Biochemist: Let's start with what we have. The target is a 5'-nucleotidase from the Bacillus cereus group, an enzyme family that removes phosphate from nucleotides, and this chain may be only one domain of it: MHNWKVTGVDTHSSEHKAVVDLVNKGILEIPKTEDGKYTNIASINTKDAITKEEIVALSQKVNINPNQFNHVKTKGEFYKKLNKIIEKM
The binder is a 91-residue minibinder, and its starting sequence is: LSKYKYAVIMIDDEGNKVLDPYETKEEALEAFKELKKEYPDNPVFVAVRAYVVPGEEPLLVIEDEDGNIHIIQLSPEEAEMLAEVLRNVFQ

Here is the predicted structure of the unmutated complex.
């Protein structure tokens, strides 16, 4: 069930890669802590539902038509597709 | 050949990432409970996968046992040391 591996790609793993890529590109922002004691930590569950507001906001940030995401249901699906579109640009 | 399946990772009051590896989920969860009892305000994760992403702003990526991904910005010095620690613990 759970594996401690550096390799091995499945749908869950590739969605996490998309999140990391978007953060590294500065597109998905890491929340700041008030005093910075624990540094910035972004915590995302890719199985969580994505909202239309989130889709519109990030799509506009990178100049992509949000209608390309009409069928995504989860954050993972959205970030994976968004990152794939950006890589083609 | 690594026998460890889990790591418990805590961020201490100085920002250091303290990592302890475990073979089983039960061992990791017990260690998590102990750390939360002693350090109730510190972030603690039960990781099934963790790695460093190199770059100008390096990242620690933690994939936890509940399906969450935690992304933490690192200094270049931290990134070099953590990459070595993760390699030495989980090779």
């Amino acid at each position: 069930m759970h594996n401690w591996k550096v390799t091995g790609v499945d749908t869950h793993s590739s969605e996490h890669k998309a999140v990391v890529d978007l953060v590294n590109k500065g597109i998905l922002e890491i929340p700041k802590t008030e005093d910075g004691k624990y540094t910035n930590i972004a915590s995302i569950n890719t199985k969580d539902a994505i909202t239309k507001e989130e889709i519109v906001a990030l799509s506009q940030k990178v100049n992509i038509n949000p209608n390309q995401f009409n069928h995504v249901k989860t954050k993972g699906e959205f970030y994976k597709k968004l990152n794939k579109i950006i890589e083609k640009m | 050949l690594s026998k460890y399946k889990y790591a418990v990772i805590m961020i201490d009051d100085e920002g250091n990432k303290v990592l302890d590896p475990y073979e089983t989920k039960e061992e990791a969860l017990e260690a998590f409970k102990e750390l939360k009892k002693e350090y109730p305000d510190n972030p603690v994760f039960v990781a099934v996968r963790a790695y460093v992403v190199p770059g100008e702003e390096p990242l620690l990526v933690i994939e936890d046992e509940d399906g969450n991904i935690h992304i933490i910005q690192l200094s270049p010095e931290e990134a070099e040391m953590l990459a070595e620690v993760l390699r030495n613990v989980f090779q």
Where on the target does it sit?

Structural biologist: On a mixed surface. One part is a target strand, A42 to N45, with an exposed edge. Beside it lies a helix offering V19, V20 and V23, a greasy stripe, with H16 and N24 near its ends. Around these are W4 and K5, the loop residue H12, and a loop running from K37 to I41. The binder lays its strand 5, residues N68 to Q73, along the target strand, and I69 and I71 make backbone hydrogen bonds to I44 and A42. Both the structures and the binding outcomes we discuss are computed, and no experiment has tested them.

Biochemist: Then I'll go round by round, always against the reference, meaning the best design so far. First, D13->E/H70->M. D13 is in a loop and H70 in strand 5. Could this pair boost the avidity of the binder for the target?

Structural biologist: No, it is predicted to reduce binding. In the reference, D13 forms a salt bridge with target K37, and H70 hydrogen-bonds to S43 and packs against it. The variant has no reliable modelled pose, so its contacts can't be read. Methionine can't replace histidine's polar side-chain hydrogen bond, which may contribute, but the two substitutions aren't separated. The reference stays.

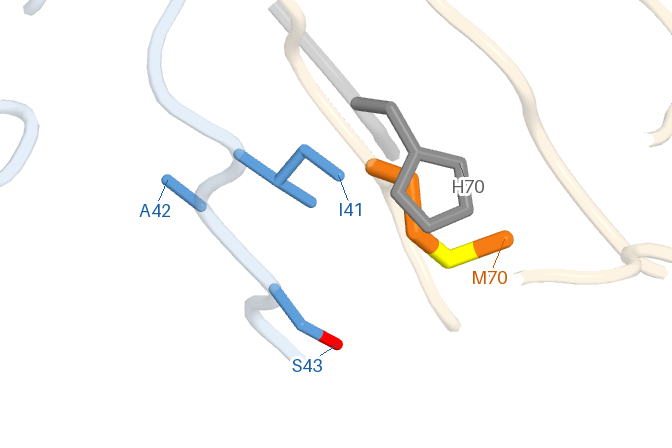
Close-up of H70->M, with the old side chain in gray, the new one in orange and target residues I41, A42 and S43 in blue. These views use one predicted model apiece and draw its polar contacts as dashes; only those that persist from model to model count as bonds in the text.

Biochemist: Next, L59->P/I69->K, in the neighboring strands 4 and 5. Does it give the target a stronger partner than the reference?

Structural biologist: No, a much weaker one, by prediction. L59 packs on target V23, while I69 packs on H16 and I44 and pairs with I44 through the backbone. With both changed, the model settles on no dependable pose. Proline suits strands poorly and lysine brings charge to a greasy contact, so either could plausibly do the harm. The reference is unchanged.

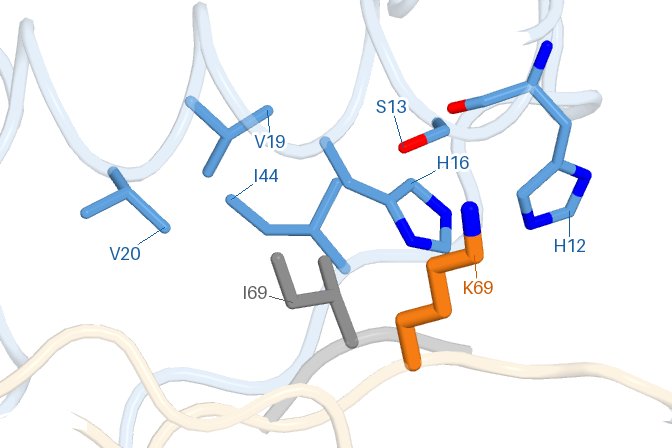
Close-up of I69->K, the variant laid onto the earlier design's pose, with target residues H12, S13, H16, V19, V20 and I44.

Biochemist: Now a single substitution, G67->W, in the loop just before strand 5. How would it change the binder's engagement with the target?

Structural biologist: It is predicted to strengthen engagement greatly. G67 has no side chain and only grazes the target around H12, H16 and I44 to T46. W67 packs on H12 and K47 and gains a backbone-to-backbone hydrogen bond with T46, while next door the backbone of D66 bonds to N45. The likely reason is the large aromatic surface filling space that glycine leaves empty. W67 is carried forward.

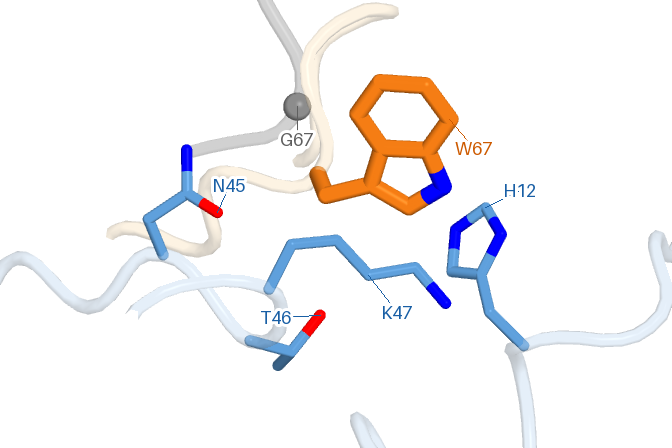
Close-up of G67->W, with target residues H12, N45, T46 and K47.

Biochemist: With W67 in place, take V89->L/F90->Y, near the end of helix 2. Does binding to the target get worse or better?

Structural biologist: Better, most likely, according to the predictions. The local contacts explain little, though. Neither V89 nor F90 holds a steady target contact in this reference; L89 doesn't either, and Y90 only brushes W4. The clearer gain is elsewhere, where K17 now hydrogen-bonds to T39. Nothing shows which substitution matters, so both L89 and Y90 go forward together.

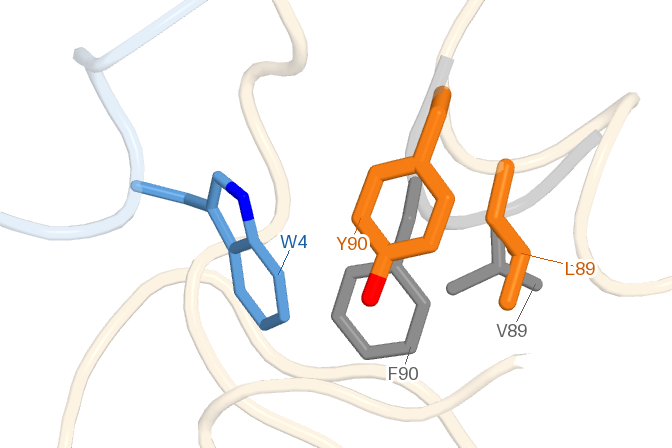
Close-up of F90->Y and V89->L, the old binder laid onto the new pose, with target residue W4.

Biochemist: Back to strand 4, with L59->Y alone. Is it an improvement or a regression over the reference?

Structural biologist: A regression, by prediction. L59 packs on V23. Y59 keeps that, adds packing on I30 and hydrogen-bonds to N24, so locally it looks richer. But I71 in the next strand loses V19 and V20, picking up only I30. A plausible reading is that the bulkier tyrosine costs more of the greasy helix contact than it returns. L59 stays.

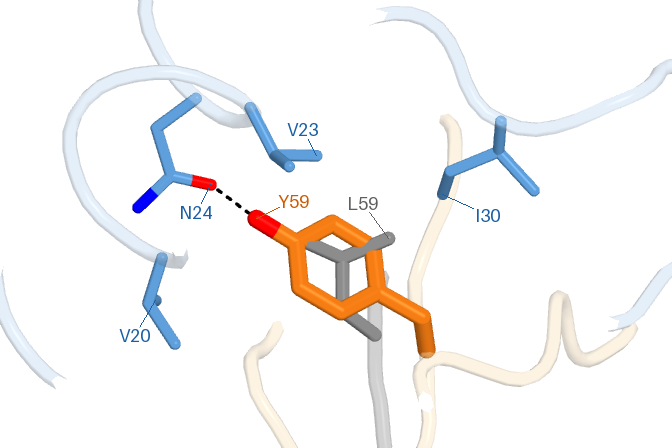
Close-up of L59->Y, with target residues V20, V23, N24 and I30.

Biochemist: And K17->P/Y51->F, in strands 2 and 3? Could it boost the binder's avidity?

Structural biologist: No, it is predicted to reduce binding, and by a lot. K17 hydrogen-bonds to T39 and packs on it; P17 touches nothing steadily. Y51 only grazes V20, and F51 loses even that. N42 gains a hydrogen bond to Y38, but I11 comes off I41. Proline's poor fit in a strand is the likelier culprit, though the pair is never split. The reference holds.

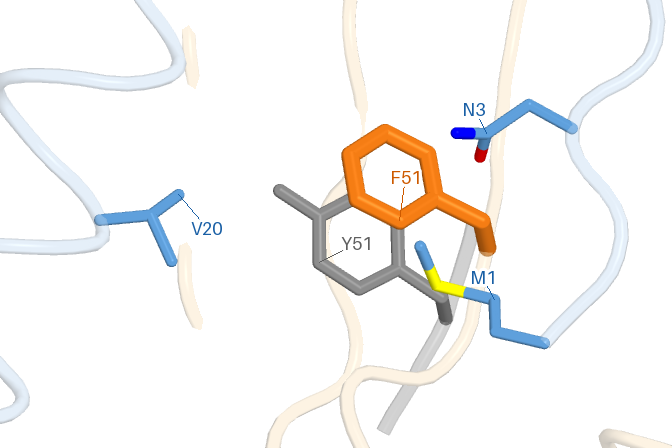
Close-up of Y51->F, with target residues M1, N3 and V20.

Biochemist: Then I72->M/Y90->S, one in strand 5 and one in helix 2. Is the result a stronger partner for the target than the reference?

Structural biologist: Yes, a stronger partner, by prediction. M72 packs on T39 and I41 just as I72 does, and S90 brushes W4 just as Y90 does. Elsewhere L59 gains N24, while K17 stops packing on T39 and Q73 loses a backbone hydrogen bond with N40. That balance doesn't explain the gain, and the credit can't be divided. M72 and S90 both enter the reference.

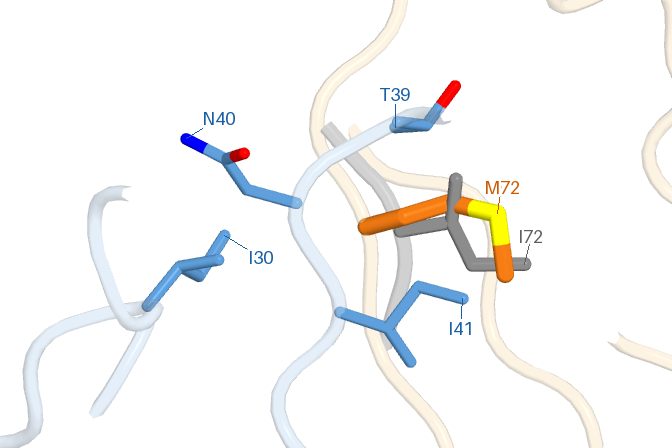
Close-up of I72->M, with target residues I30, T39, N40 and I41.

Biochemist: How would K5->E/N42->H change engagement? K5 is in strand 1 and N42 in a loop.

Structural biologist: It is predicted to leave engagement about unchanged. K5 grazes V6 and T7, and E5 packs on V6. N42 both hydrogen-bonds to Y38 and packs on it; H42 keeps only the packing. So this pair appears tolerated, perhaps because an aromatic ring can still rest against Y38. With no gain, the reference stays as it is.

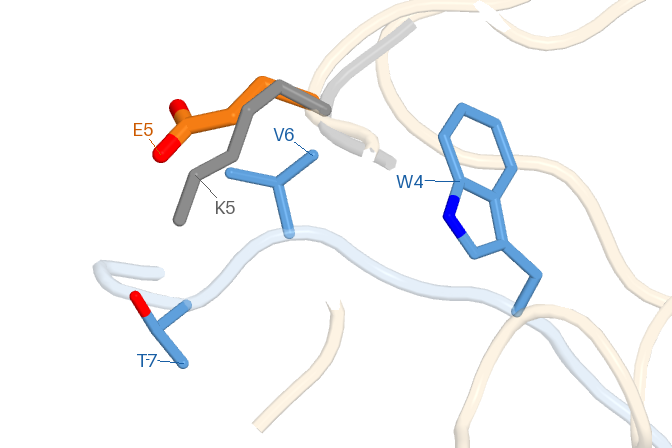
Close-up of K5->E, with target residues W4, V6 and T7.

Biochemist: I11->M/D13->E brings glutamate back at 13, this time beside a change in strand 1. Is binding worse or better?

Structural biologist: Most likely neither, by prediction. I11 packs on Y38, while M11 only grazes Y38 and I41. D13 grazes K37 and Y38, while E13 packs on Y38. One contact loosens as the other firms up, which may be why the prediction comes out level. Both pairs are conservative, greasy for greasy and acid for acid. The reference is kept.

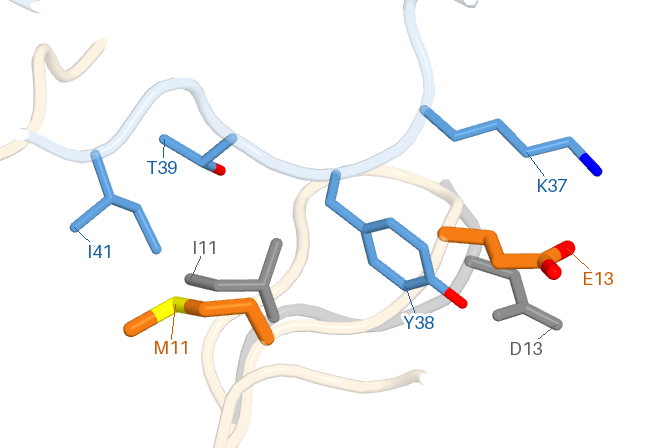
Close-up of I11->M and D13->E, with target residues K37, Y38, T39 and I41.

Biochemist: K17->L/R49->N changes two polar side chains, in strands 2 and 3. Improvement or regression?

Structural biologist: A regression, by prediction. K17 loses its hydrogen bond to T39, since leucine has no polar group to offer, and L17 finds no steady contact instead. R49 packs on K5 and H12 and hydrogen-bonds to H12; the shorter N49 keeps only K5. Both sites lose something, so the blame can't be assigned. K17 and R49 stay.

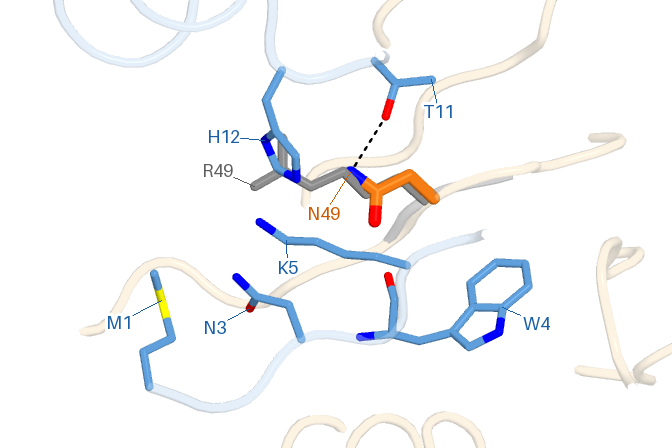
Close-up of R49->N, with target residues M1, N3, W4, K5, T11 and H12.

Biochemist: What about R49->I/L59->Y? Could that combination raise avidity?

Structural biologist: No, it is predicted to reduce binding severely. R49 contacts K5 and H12, and L59 packs on V23 and N24, but the variant has no trustworthy pose, so what replaces them is unknown. Y59 alone is already predicted to be worse, against an earlier reference. Isoleucine also can't make arginine's hydrogen bond to H12, which may add to the damage. Nothing is carried forward.

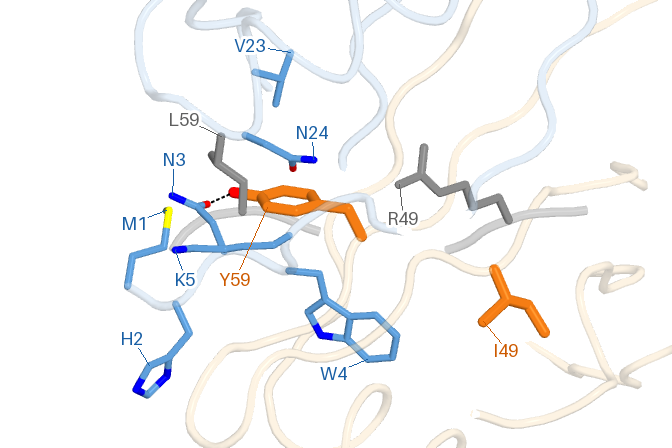
Close-up of R49->I and L59->Y, with target residues M1, H2, N3, W4, K5, V23 and N24.

Biochemist: A gentler test at the same strand 4 position, then: L59->I on its own. Is it a stronger partner for the target?

Structural biologist: No, a weaker one, by prediction. I59 is just as greasy, yet it only skims V20, V23, N24 and I30 where L59 packs firmly on V23 and N24. Around it, K17 loses its bond to T39, I71 loses V19 and M72 loses T39. Size and greasiness are nearly the same, so side-chain shape probably matters here. L59 remains.

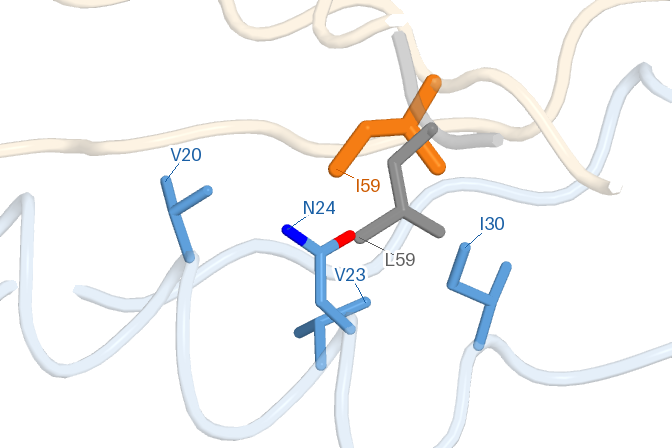
Close-up of L59->I, with target residues V20, V23, N24 and I30.

Biochemist: How would Y4->D/E63->H affect engagement? Y4 is in a loop near the start and E63 is in strand 4.

Structural biologist: It is predicted to weaken engagement, and the contacts don't say why. Y4 touches nothing steadily, whereas D4 packs on V6 and hydrogen-bonds to T7. E63 packs on H16; H63 does too and adds a hydrogen bond. Even R87 gains H2. More contacts, then, but a poorer prediction, a reminder that counting them isn't enough. The reference stands.

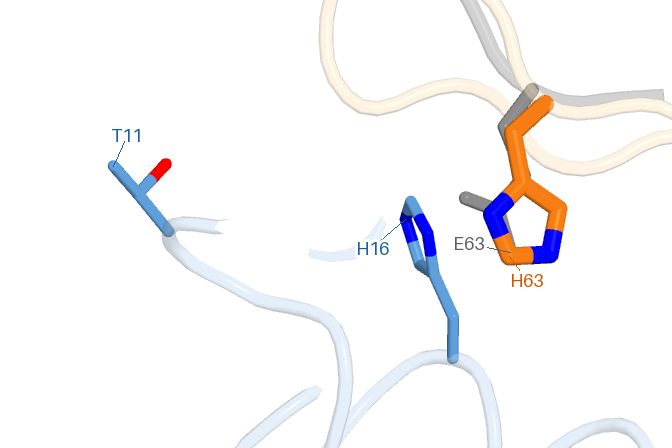
Close-up of E63->H, with target residues T11 and H16.

Biochemist: K5->F/M72->W puts in two large aromatics, in strands 1 and 5. Worse or better?

Structural biologist: Worse, most likely, and by a wide predicted margin. F5 loses even K5's light touch on V6 and T7. W72 still packs on I41 but drops T39. Nearby, K17 loses T39, N42 stops packing on Y38 and P43 comes off I41. Tryptophan's bulk at 72 may be disturbing that loop contact, though F5 could share the blame. M72 and K5 stay.

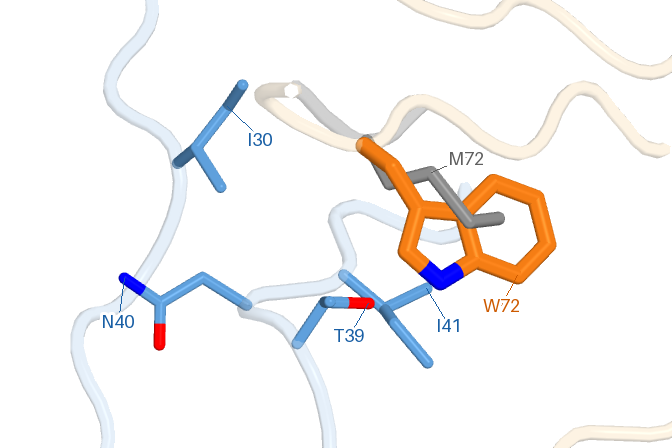
Close-up of M72->W, with target residues I30, T39, N40 and I41.

Biochemist: L1->R, at the very start of the chain. Improvement or regression over the reference?

Structural biologist: Neither; it is predicted to perform on par. L1 has no steady contact with the target, and neither does R1. Adding a positive charge here apparently changes little, as one might expect of a side chain away from the interface. The reference keeps L1.

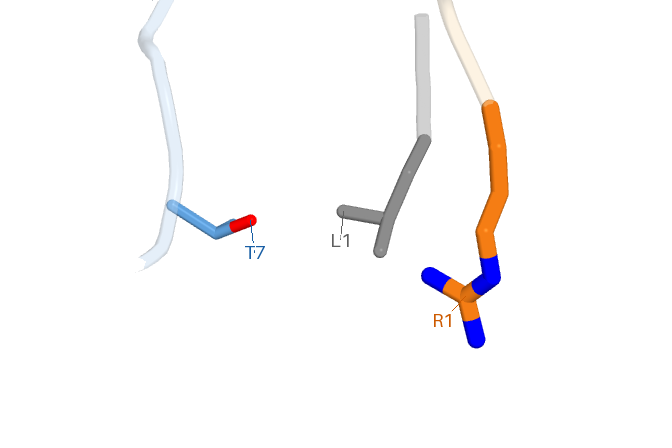
Close-up of L1->R, with target residue T7.

Biochemist: D66->L sits right beside W67. Could it boost avidity?

Structural biologist: No, binding is predicted to stay about level. The hydrogen bond to N45 comes from residue 66's backbone, so it survives when the acidic side chain becomes a greasy one. K17 also picks up packing on T39, without a predicted benefit. D66 stays in the reference.

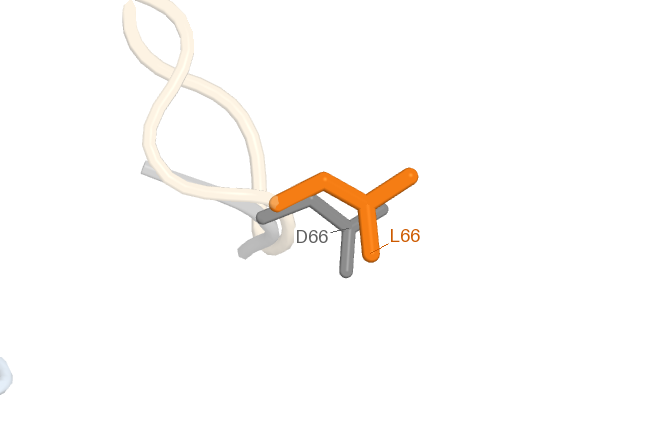
Close-up of D66->L, where no target residue is close enough to be drawn.

Biochemist: Then I69->L/H70->R, in the strand that pairs with the target. A stronger partner or not?

Structural biologist: A weaker one, by prediction. I69 packs on H16, V19 and I44; L69 keeps the first two and the backbone bond to I44, but loses the packing on I44. H70 hydrogen-bonds to S43, while R70 packs on S43 and I41 without that bond. I71 also comes off V19. The lost greasy packing may matter, but the pair can't be untangled. Both originals stay.

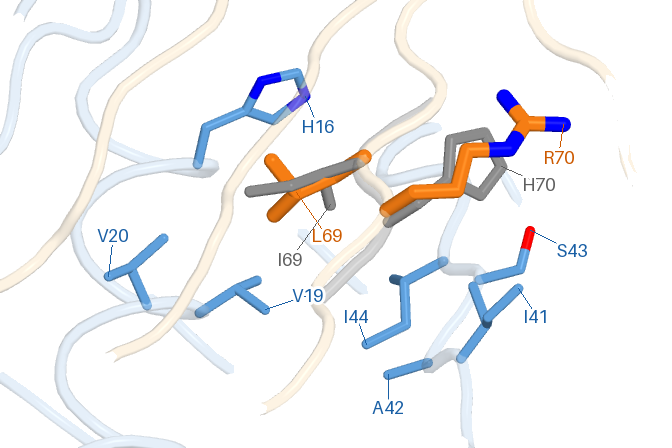
Close-up of I69->L and H70->R, with target residues H16, V19, V20, I41, A42, S43 and I44.

Biochemist: How does Y51->E/I69->T change engagement?

Structural biologist: It is predicted to weaken it greatly. T69 keeps the backbone bond to I44 and gains a hydrogen bond to H16, but all of I69's packing on H16, V19 and I44 goes. E51 packs on N3, where Y51 only grazes H2, N3 and V20. E63 gains H12, yet N42, L59 and I71 each lose a packing contact. Threonine is smaller and more polar, a likely poor trade here, though E51 may contribute. The reference is unchanged.

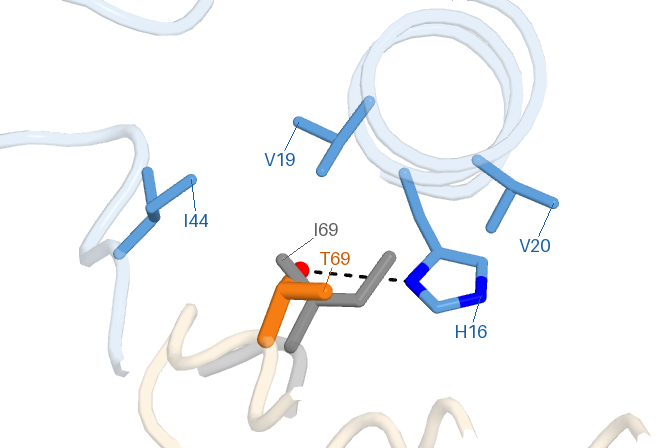
Close-up of I69->T, with target residues H16, V19, V20 and I44.

Biochemist: And A50->Y/V61->M, in strands 3 and 4. Is binding worse or better?

Structural biologist: Worse, most likely, by prediction. A50 just grazes W4, while Y50 packs on T7 and forms a backbone-to-backbone bond with it. M61 still packs on V20, as V61 does. But the whole pose shifts: K17 trades its bond to T39 for one to the backbone of Y38, and both N42 and P43 stop packing on Y38. The larger side chains may be forcing that shift. Neither is kept.

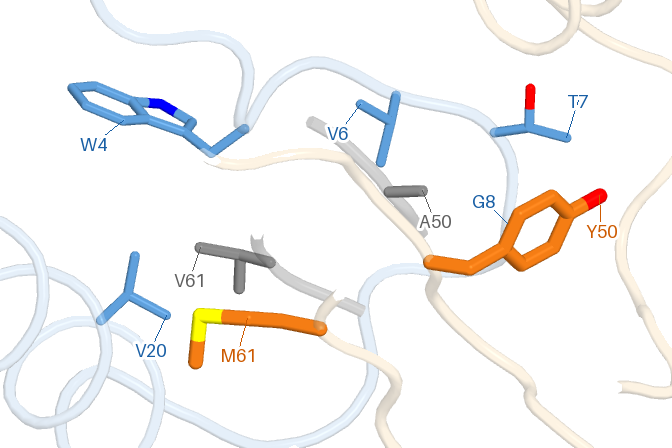
Close-up of A50->Y and V61->M, with target residues W4, V6, T7, G8 and V20.

Biochemist: So which design stands at the end?

Structural biologist: The one carrying G67->W, V89->L, I72->M and F90->S, the last reached by way of tyrosine. It is predicted to bind far better than the start, with a confident modelled interface. Its sequence is: LSKYKYAVIMIDDEGNKVLDPYETKEEALEAFKELKKEYPDNPVFVAVRAYVVPGEEPLLVIEDEDWNIHIMQLSPEEAEMLAEVLRNLSQ

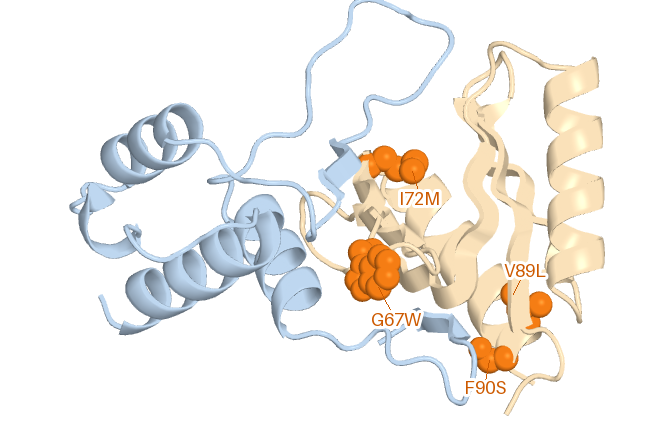
The whole final complex, target in pale blue and binder in pale orange, with side chains that differ from the start shown as orange spheres.

Biochemist: What does this target want from a binder, then?

Structural biologist: The predictions favor a strand laid along A42 to I44, with greasy side chains facing the helix. Position 69 wants isoleucine: lysine, leucine and threonine all come out worse, each alongside another change, and the last two do so with the backbone bond intact. Position 59 wants leucine, as tyrosine and isoleucine each fare worse alone. At 67, a broad aromatic against H12 and K47 is the clearest predicted gain, since it is tested by itself.

Around that core, polar side chains seem worth keeping: K17 for T39, R49 for H12, H70 for S43. Every replacement tried there is predicted to be worse, but always in a pair. Position 72 accepts methionine, while tryptophan appears in a much worse pair. Positions 1 and 66 look free to vary, and the modest swaps tried at 5 with 42, and at 11 with 13, are tolerated. The benefit from 89 and 90 remains unexplained.

What to avoid, as far as these predictions go, is proline in the strands, charge or polarity in place of I69, and extra bulk where the fit is already close. A new contact is no guarantee either: several variants gain one and still come out worse, often while neighboring contacts are lost.